The target is a PapB/FocB family fimbrial expression transcriptional regulator from Edwardsiella.

Target sequence: MNENRLSDRKHIDRFLYPGKVPIEHFEMLVELSGIRSKRVIMALERYLVGGEKRKTLCETNAVSLSYFSVKLKQLHNCSVLVMKLCPYYDFSLAKNKNDK

Starting antibody Fv, numbered sequentially along each chain: VH: QVQLVQSGAEVKKPGSSVKVSCKASGGTFLNYIFSWVRQAPGQGLEWMGRIIPVLGTANYAQKFQGRVTITADESTSTAYMELSSLRSEDTAVYYCASKPVIRPKGNRGDDIWGQGTMVTVSS VL: DIQMTQSPSSLSASVGDRVTITCRASQGVRRGLAWYQQKPGKAPKLLIYDASSLQTGVPSRFSGSGSGTDFTFTISSLQPEDIATYYCQQVLYAVRTFGGGTKVEIK

Here is the predicted structure of the unmutated complex.
């Protein structure tokens, strides 16, 4: 078990487990992240949505493990940020309705 | 509940293009994903592609990559499928179908379907 | 694209019989499988999603099971109104794929 991977999973565990991310959730995160490379997007999909092993999907999609890891971290960071933004939206919407 | 109404039957010559429309009503257009599925006479269902209007992104089956374009127009609540370089084997009923973009638990299929559009390609 | 192999291509059974249809994926798709019913001249109707979850309004005689590559669709007691063609569909990934279909007839 990779210690860095365990630490990364704890930091963003609730949303981005391999094989546990619904496809539409994944596609929204990709849009937010600005990732555009079709190869790395396919590899990330196979990993997060499909649960395939990182080595296999990187070989199949011609993506280096290091590049994959950078982009995976980018998606995880987007997911964490979305979580931290949630209270601002609910609070802002309630305040706006009262202004009516 | 969203309802899907498709454009009418078309007869096309080989080499031309067809653009089928799928008008959504009874719901918020950006909350749905739209897929296109065709069925040649006596044959099975064939998934062509889909669009997520809120993202503006489309995905296509490999077989149709390069010939199909799927688009969405929020202002008219209409999804479109355009198939180019038509051949006789493109003769089929073309369905649009949809599902919500967010938050149903589990991996979902399409639970809302249009009535289908017959496209006949003949010389 | 993931290939979906559905069998049998057709079957004939009596009212009250248990009917079983299988679907095999060329790669693991976890629980990302749906089943549809299509009657002649009609659009497909979603019966089952996520391998085993019944769509709202679908009779309980329909069920699904499996995960990974091997999936089974069952009608516990075939009814006359169940005459139709049944399709599996891979619904895990953005690019979806249908199986070839199974035509179910009475007798």
């Amino acid at each position: 078990m990779n210690e860095n991977r365990l630490s990364d999973r704890k930091h963003i565990d609730r949303f981005l487990y391999p094989g546990k991310v619904p496809i539409e959730h994944f596609e929204m995160l990709v849009e937010l992240s600005g990732i555009r490379s079709k190869r790395v997007i396919m590899a990330l999909e196979r990993y997060l949505v499909g649960g395939e092993k990182r080595k296999t999907l990187c070989e199949t999609n011609a993506v280096s493990l290091s590049y994959f890891s950078v982009k995976l971290k980018q998606l995880h960071n987007c997911s964490v940020l979305v979580m931290k933004l949630c209270p601002y939206y609910d609070f802002s919407l309630a305040k706006n309705k009262n202004d009516k | 509940q969203v309802q899907l109404v498709q454009s009418g039957a078309e007869v096309k010559k080989p080499g031309s293009s067809v653009k089928v429309s799928c008008k959504a009503s009874g719901g918020t257009f950006l909350n749905y994903i739209f897929s296109w599925v065709r069925q040649a006479p006596g044959q099975g269902l064939e998934w062509m592609g889909r669009i997520i209007p809120v993202l503006g992104t489309a995905n296509y089956a490999q077989k149709f990559q390069g010939r199909v374009t799927i688009t969405a127009d929020e202002s008219t609540s209409t999804a479109y499928m355009e198939l180019s370089s038509l051949r006789s084997e493109d003769t089929a009923v073309y369905y649009c179908a949809s599902k919500p973009v967010i938050r149903p638990k589990g991996n979902r299929g399409d639970d809302i379907w249009g009535q289908g559009t017959m496209v006949t390609v003949s010389s | 694209d993931i290939q979906m192999t559905q069998s049998p291509s057709s079957l004939s059974a009596s009212v009250g019989d248990r009917v079983t249809i299988t679907c095999r994926a060329s790669q693991g798709v976890r629980r990302g499988l749906a089943w549809y019913q299509q009657k002649p001249g009609k659009a497909p109707k979603l019966l089952i999603y996520d391998a085993s979850s019944l769509q709202t309004g679908v009779p309980s005689r329909f069920s699904g099971s499996g995960s990974g590559t091997d999936f089974t669709f069952t009608i516990s007691s075939l009814q006359p109104e169940d005459i139709a063609t049944y399709y599996c569909q891979q619904v895990l990934y953005a690019v979806r794929t249908f199986g070839g279909g199974t035509k179910v007839e009475i007798k």

All structures here are computed, so read every effect on binding as a prediction rather than a measurement.

## Variant 1: VH 50, VL 93 and 94

VH Arg50His and VL Tyr93Glu/Ala94Asn come together. VH Arg50 forms salt bridges with target Glu24 and Glu27. VL Tyr93 rests on target Glu45, Val49 and Gly50, while VL Ala94 touches Ile23 and hydrogen-bonds to Glu45 through its own backbone.

Upon these swaps, the complex is predicted to form far less readily, and no reliable pose emerges. Removing positive charge and adding negative charge probably suits this acidic surface poorly, though no single swap can be blamed.

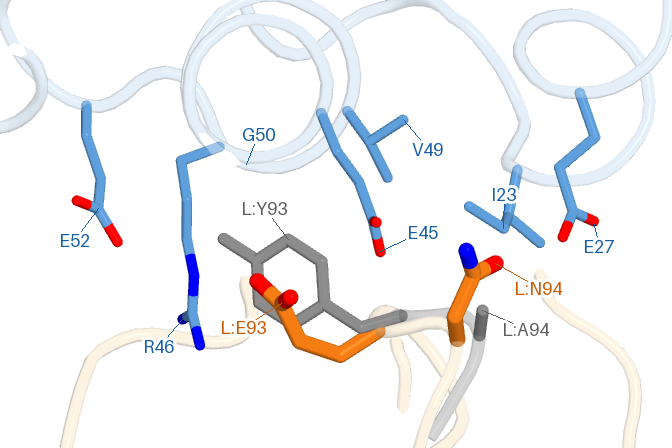
VL Tyr93Glu/Ala94Asn laid onto the earlier design's pose near target Ile23, Glu45 and Val49, with old side chains gray, new ones orange and target residues blue. Dashes in these pictures mark polar contacts in a single prediction; the text goes by what most predictions agree on, which may be fewer bonds.

## Variant 2: VH 52, VL 92 and 96

Next is VH Ile52Val with VL Leu92Tyr/Arg96Ile. The old residues, in that order, lean on target Glu27, sit against Val49 and pair with the charge of Glu24.

As a result of the swaps, predicted affinity falls sharply. The model cannot place this variant with confidence, but giving up a salt bridge while reshaping hydrophobic contacts is a plausible cause.

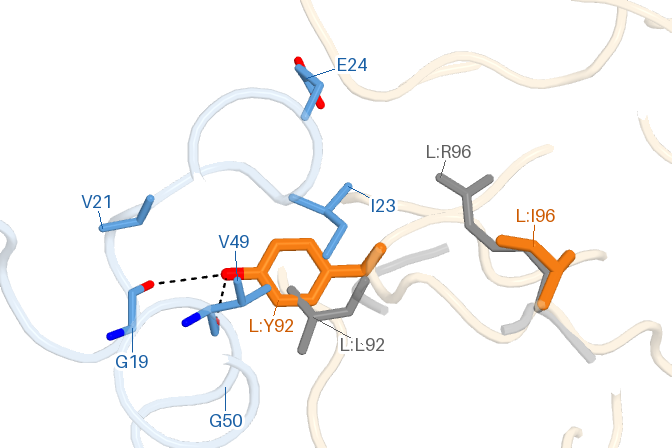
VL Leu92Tyr/Arg96Ile near target Ile23, Glu24 and Val49.

## Variant 3: VH 33

VH Ile33Tyr puts an aromatic ring in CDR-H1, where isoleucine lies against target Glu24.

With it in place, modelled binding is about the same as for the starting design, which stays. The tyrosine only grazes Glu24. VH Val101 picks up contact with that glutamate and VH Arg50 loses its salt bridge to it, so the changes may cancel.

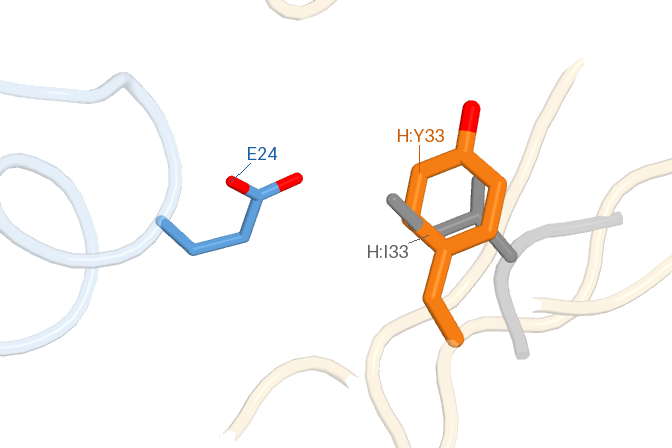
VH Ile33Tyr beside target Glu24.

## Variant 4: VH 52

VH Ile52Leu moves the branch point of a CDR-H2 side chain that rests on target Glu27.

Binding-wise, the variant is predicted to be improved, and it becomes the best design so far. Leucine touches the same glutamate. It may fit the nonpolar stem of that side chain better, but the contacts don't show why it wins.

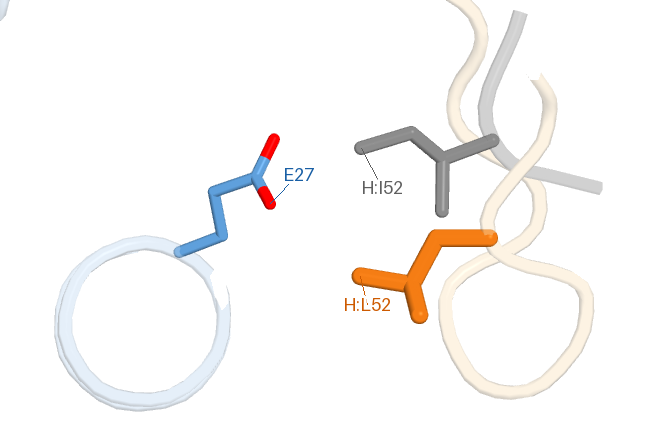
VH Ile52Leu beside target Glu27.

## Variant 5: VH 50 and 59, VL 92

This variant combines VH Arg50Leu/Asn59Lys with VL Leu92Met. VH Arg50 now bridges only to target Glu27, which VH Asn59 just brushes, and VL Leu92 contacts Val49.

Upon these swaps, the modelled complex forms much less readily, with no trustworthy pose. Leucine cannot offer Glu27 a polar partner, and the new lysine may be unable to stand in, though the methionine could also contribute.

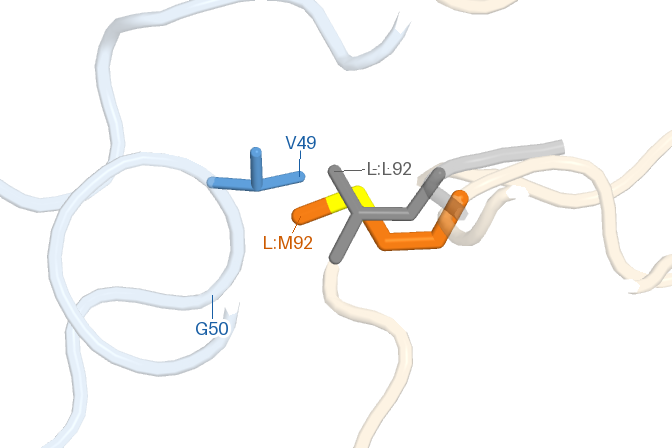
VL Leu92Met near target Val49 and Gly50.

## Variant 6: VL 92

VL Leu92Pro changes only the CDR-L3 leucine that sits against target Val49.

As a result, predicted affinity decreases. Proline scarcely reaches target Ile23 and Val49, and neighboring VL Tyr93 loses a contact it had been making with target Arg46. The short, rigid ring probably covers less of the hydrophobic patch and may distort the loop.

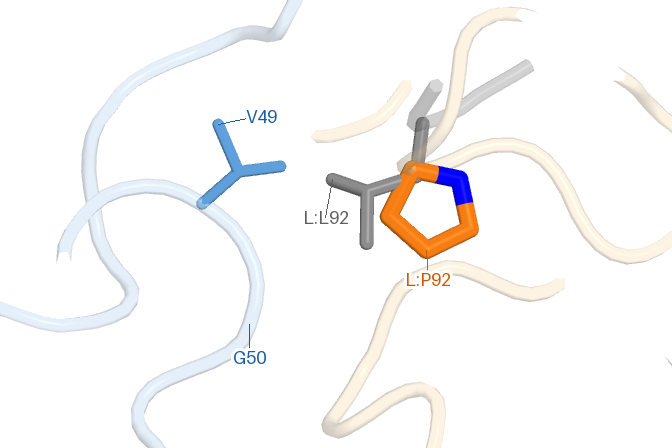
VL Leu92Pro near target Val49 and Gly50.

## Variant 7: VH 50

VH Arg50Tyr replaces the salt-bridge partner of target Glu27 with a neutral aromatic residue.

With tyrosine in place, computed binding is weaker than for the best design so far. The tyrosine lies against Glu27 and hydrogen-bonds to it, while VH Asn59 gains a hydrogen bond to Glu27 and the VL Ala94 backbone one to Glu45. These neutral bonds apparently cannot make up for the charge pair.

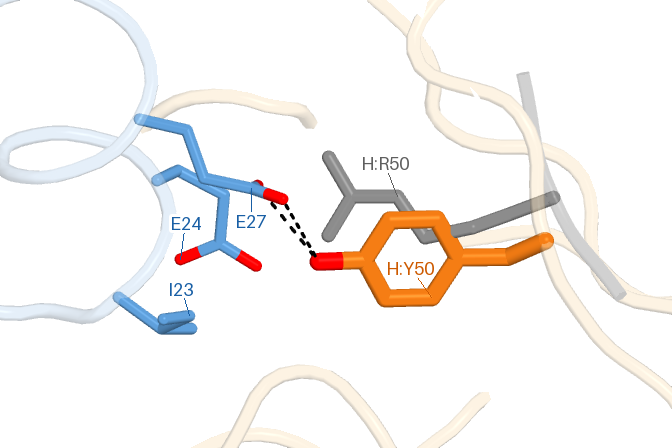
VH Arg50Tyr near target Ile23, Glu24 and Glu27.

## Variant 8: VL 30

VL Arg30Asn shortens a CDR-L1 residue that lies across target Gly19 and Gly50.

Binding-wise, the prediction is an improvement, and the swap joins VH Ile52Leu in the best design so far. Asparagine hydrogen-bonds to the backbone of Gly19, although VL Tyr93 lets go of target Arg46. Glycines leave their backbone accessible, which likely suits a compact amide better than a long arginine with no salt bridge to make.

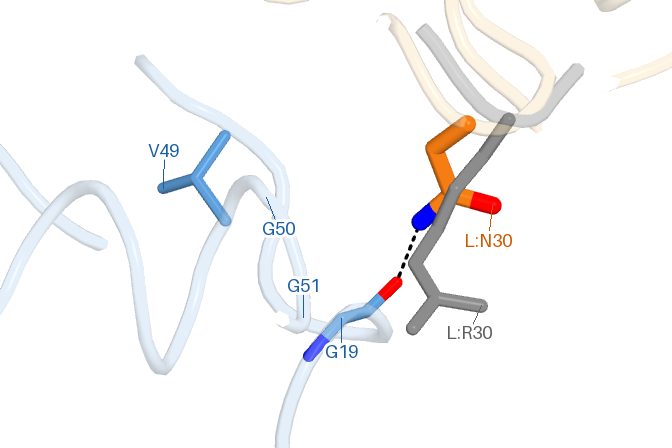
VL Arg30Asn near target Gly19, Val49 and Gly50.

## Variant 9: VH 105

VH Lys105Pro alters a CDR-H3 residue with no lasting target contact.

Upon this swap, the complex is predicted to form about as readily, and the lysine is kept. Proline makes no steady contact either, so this spot seems to contribute little.

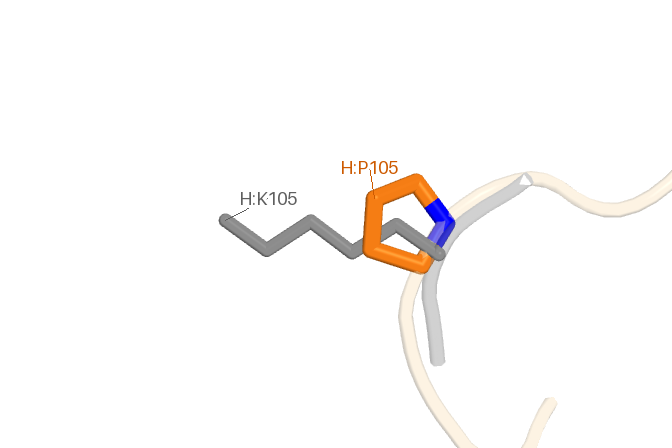
VH Lys105Pro, with no target residue close enough to draw.

## Variant 10: VH 103

VH Arg103Lys trades one positive side chain for another, also at a CDR-H3 position without a steady hold on the target.

As a result, modelled affinity roughly holds, and the swap is not carried forward. Lysine keeps the charge and finds no consistent partner, which probably explains the small effect.

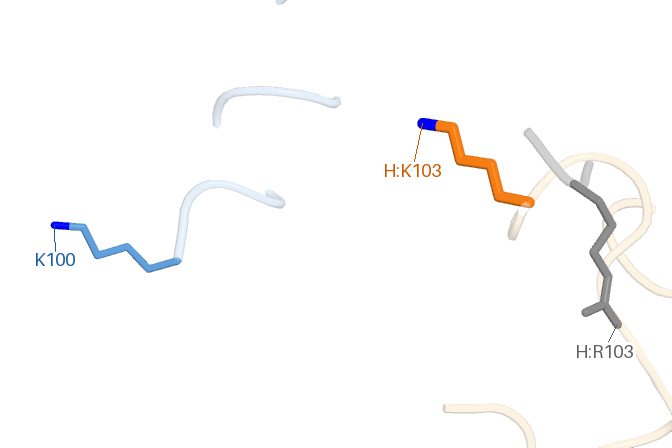
VH Arg103Lys with target Lys100.

## Variant 11: VH 33 and 104, VL 29

VH Ile33Val/Pro104Thr arrives with VL Val29Asp. Of the old residues, only VH Ile33 consistently touches the target, at Glu24.

With these swaps in place, predicted binding is stronger than for the best design so far, and all three are kept. VH Val33 still meets Glu24, while VH Thr104 and VL Asp29 make no steady contact. VH Leu52 now reaches Glu24, VH Val101 shifts onto it from Met28, and VL Asn30 adds a hydrogen bond to the backbone of target Val49. The loops may be settling more snugly, but the credit belongs to the set.

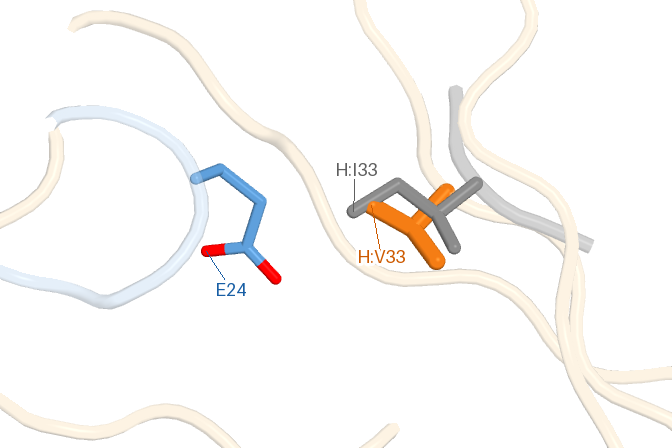
VH Ile33Val beside target Glu24.

## Variant 12: VL 92

VL Leu92Gly removes the side chain that covers target Val49.

Binding-wise, this variant is predicted to be impaired. Glycine hardly touches target Ile23 and Val49, VL Asn30 loses its hydrogen bonds to the target backbone, and VH Leu52 slips off Glu24. VL Arg31 gains a salt bridge with target Glu45 and VH Asn107 bonds to the Ile23 backbone, but these evidently don't compensate. Leucine may help position its neighbors too.

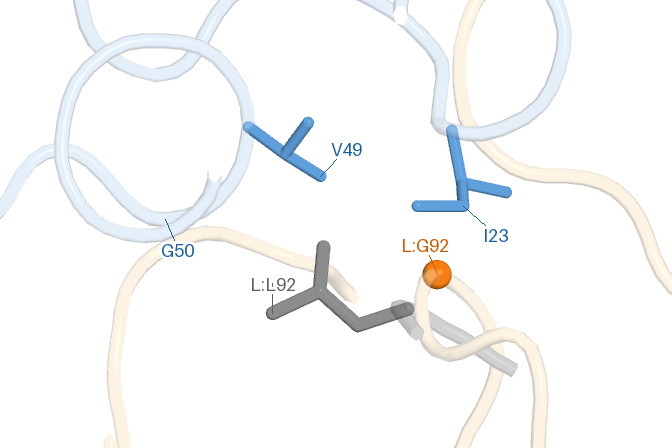
VL Leu92Gly near target Ile23, Val49 and Gly50.

## Variant 13: VH 52, VL 92 and 93

VH Leu52Ile restores the original residue, alongside VL Leu92Lys/Tyr93Gly. VH Leu52 touches target Glu24 and Glu27, VL Leu92 meets Val49, and VL Tyr93 spans Glu45 and Val49.

Upon these swaps, the complex is expected to form far less readily. The pose shifts, and VH Ile52 keeps only Glu24. VL Lys92 lies on target Val49 and Gly50 and bonds to the Gly19 and Val49 backbone, while VL Asn30 loses those contacts. VL Gly93 merely skims Ile23. Losing the aromatic ring probably matters, though its share is not isolated.

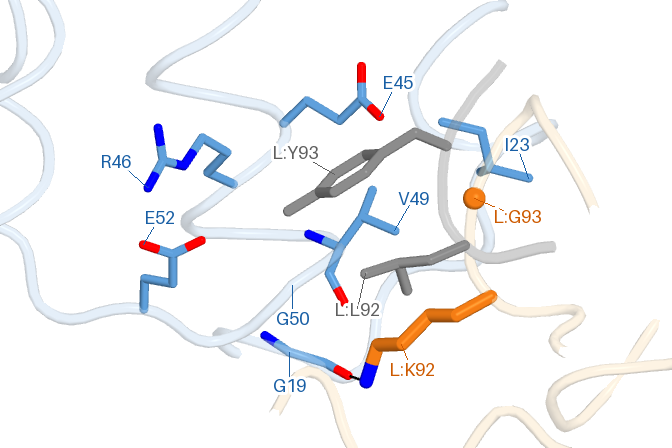
VL Leu92Lys/Tyr93Gly near target Gly19, Glu45 and Val49.

## Variant 14: VH 99 and 101, VL 93

Here VH Lys99Val/Val101Tyr joins VL Tyr93Trp. VH Lys99 forms a salt bridge with target Glu24, VH Val101 rests on that glutamate, and VL Tyr93 covers Glu45 and Val49.

As a result of the swaps, computed affinity decreases. The larger rings touch more, with VH Tyr101 adding target Met28 and VL Trp93 adding Arg46 and Gly50, but VH Val99 has no steady contact. The lost salt bridge may outweigh the extra packing, or the rings may fit poorly.

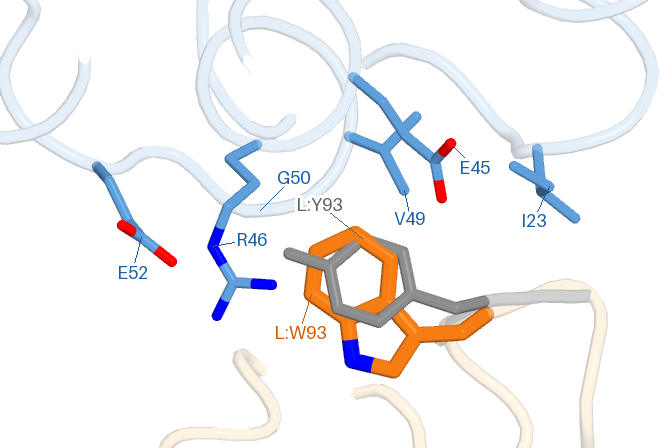
VL Tyr93Trp near target Glu45, Arg46, Val49 and Gly50.

## Variant 15: VL 92

VL Leu92Trp puts a much larger side chain where leucine meets target Val49.

With tryptophan in place, modelled binding is weaker than for the best design so far. The ring only brushes target Ile23, Val49 and Gly50. VL Asp29 gains a backbone-to-backbone hydrogen bond with Gly50, but VL Asn30 no longer rests there. Since proline and glycine also fall short, shape seems to matter more than bulk.

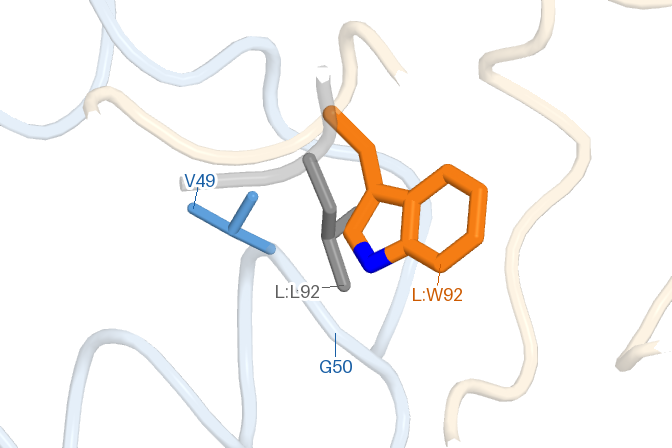
VL Leu92Trp near target Val49 and Gly50.

## Variant 16: VL 96

VL Arg96Ile, earlier part of a combination, now stands alone. The arginine forms a salt bridge with target Glu24.

Binding-wise, the prediction is an impaired variant. Isoleucine finds no lasting contact, and VL Asn30 comes away from target Gly50. A shorter, uncharged side chain presumably can neither reach nor complement the glutamate.

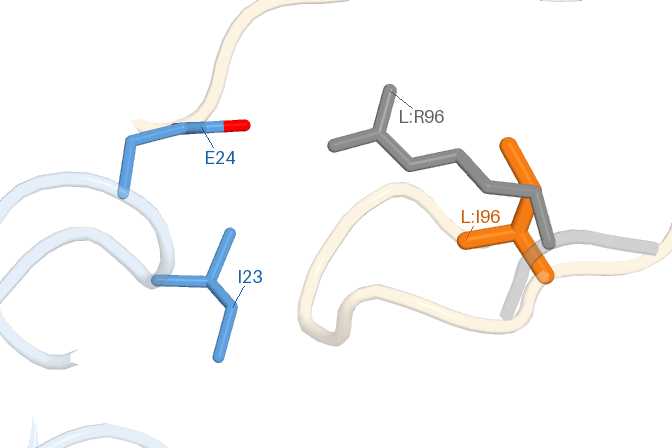
VL Arg96Ile near target Ile23 and Glu24.

## What this target wants

The best design overall is variant 11, carrying VH Ile33Val/Ile52Leu/Pro104Thr and VL Val29Asp/Arg30Asn. It has a confidently modelled interface and is predicted to bind far better than the start.

Final sequence: VH: QVQLVQSGAEVKKPGSSVKVSCKASGGTFLNYVFSWVRQAPGQGLEWMGRILPVLGTANYAQKFQGRVTITADESTSTAYMELSSLRSEDTAVYYCASKPVIRTKGNRGDDIWGQGTMVTVSS VL: DIQMTQSPSSLSASVGDRVTITCRASQGDNRGLAWYQQKPGKAPKLLIYDASSLQTGVPSRFSGSGSGTDFTFTISSLQPEDIATYYCQQVLYAVRTFGGGTKVEIK

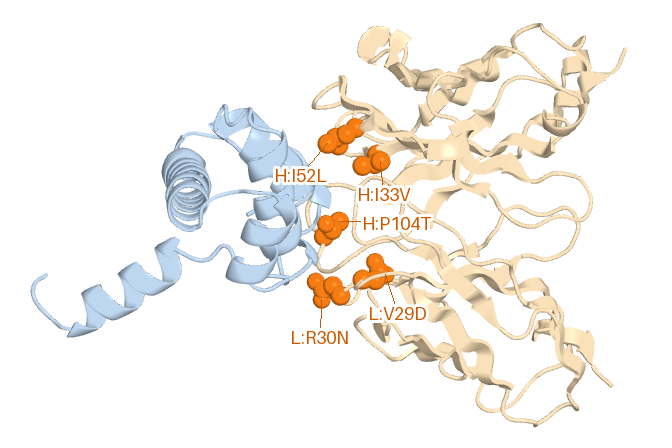
The final complex, target pale blue and binder pale orange, with side chains that differ from the start as orange spheres.

The predictions favor positive side chains facing the target's acidic helix: VH Arg50 for Glu27, and VL Arg96 and VH Lys99 for Glu24. Single swaps support both arginines, while the lysine is changed only in combination. Modest aliphatic residues surround these pairs: VH Val33, Leu52 and Val101 at Glu24, and VH Leu55, never varied, along Glu27, Met28 and Glu31.

Around target Val49, the models prefer leucine at VL 92 and a short hydrogen-bonding amide at VL 30 for the Gly19 and Val49 backbone. They keep tyrosine at VL 93 over Glu45 and Val49, though it is never swapped alone.

The predictions argue against trading the salt bridges for neutral contacts, and against making VL 92 tiny, rigid or bulky. Swaps at VH 103 and 105 change little, and added contacts do not by themselves improve predicted binding.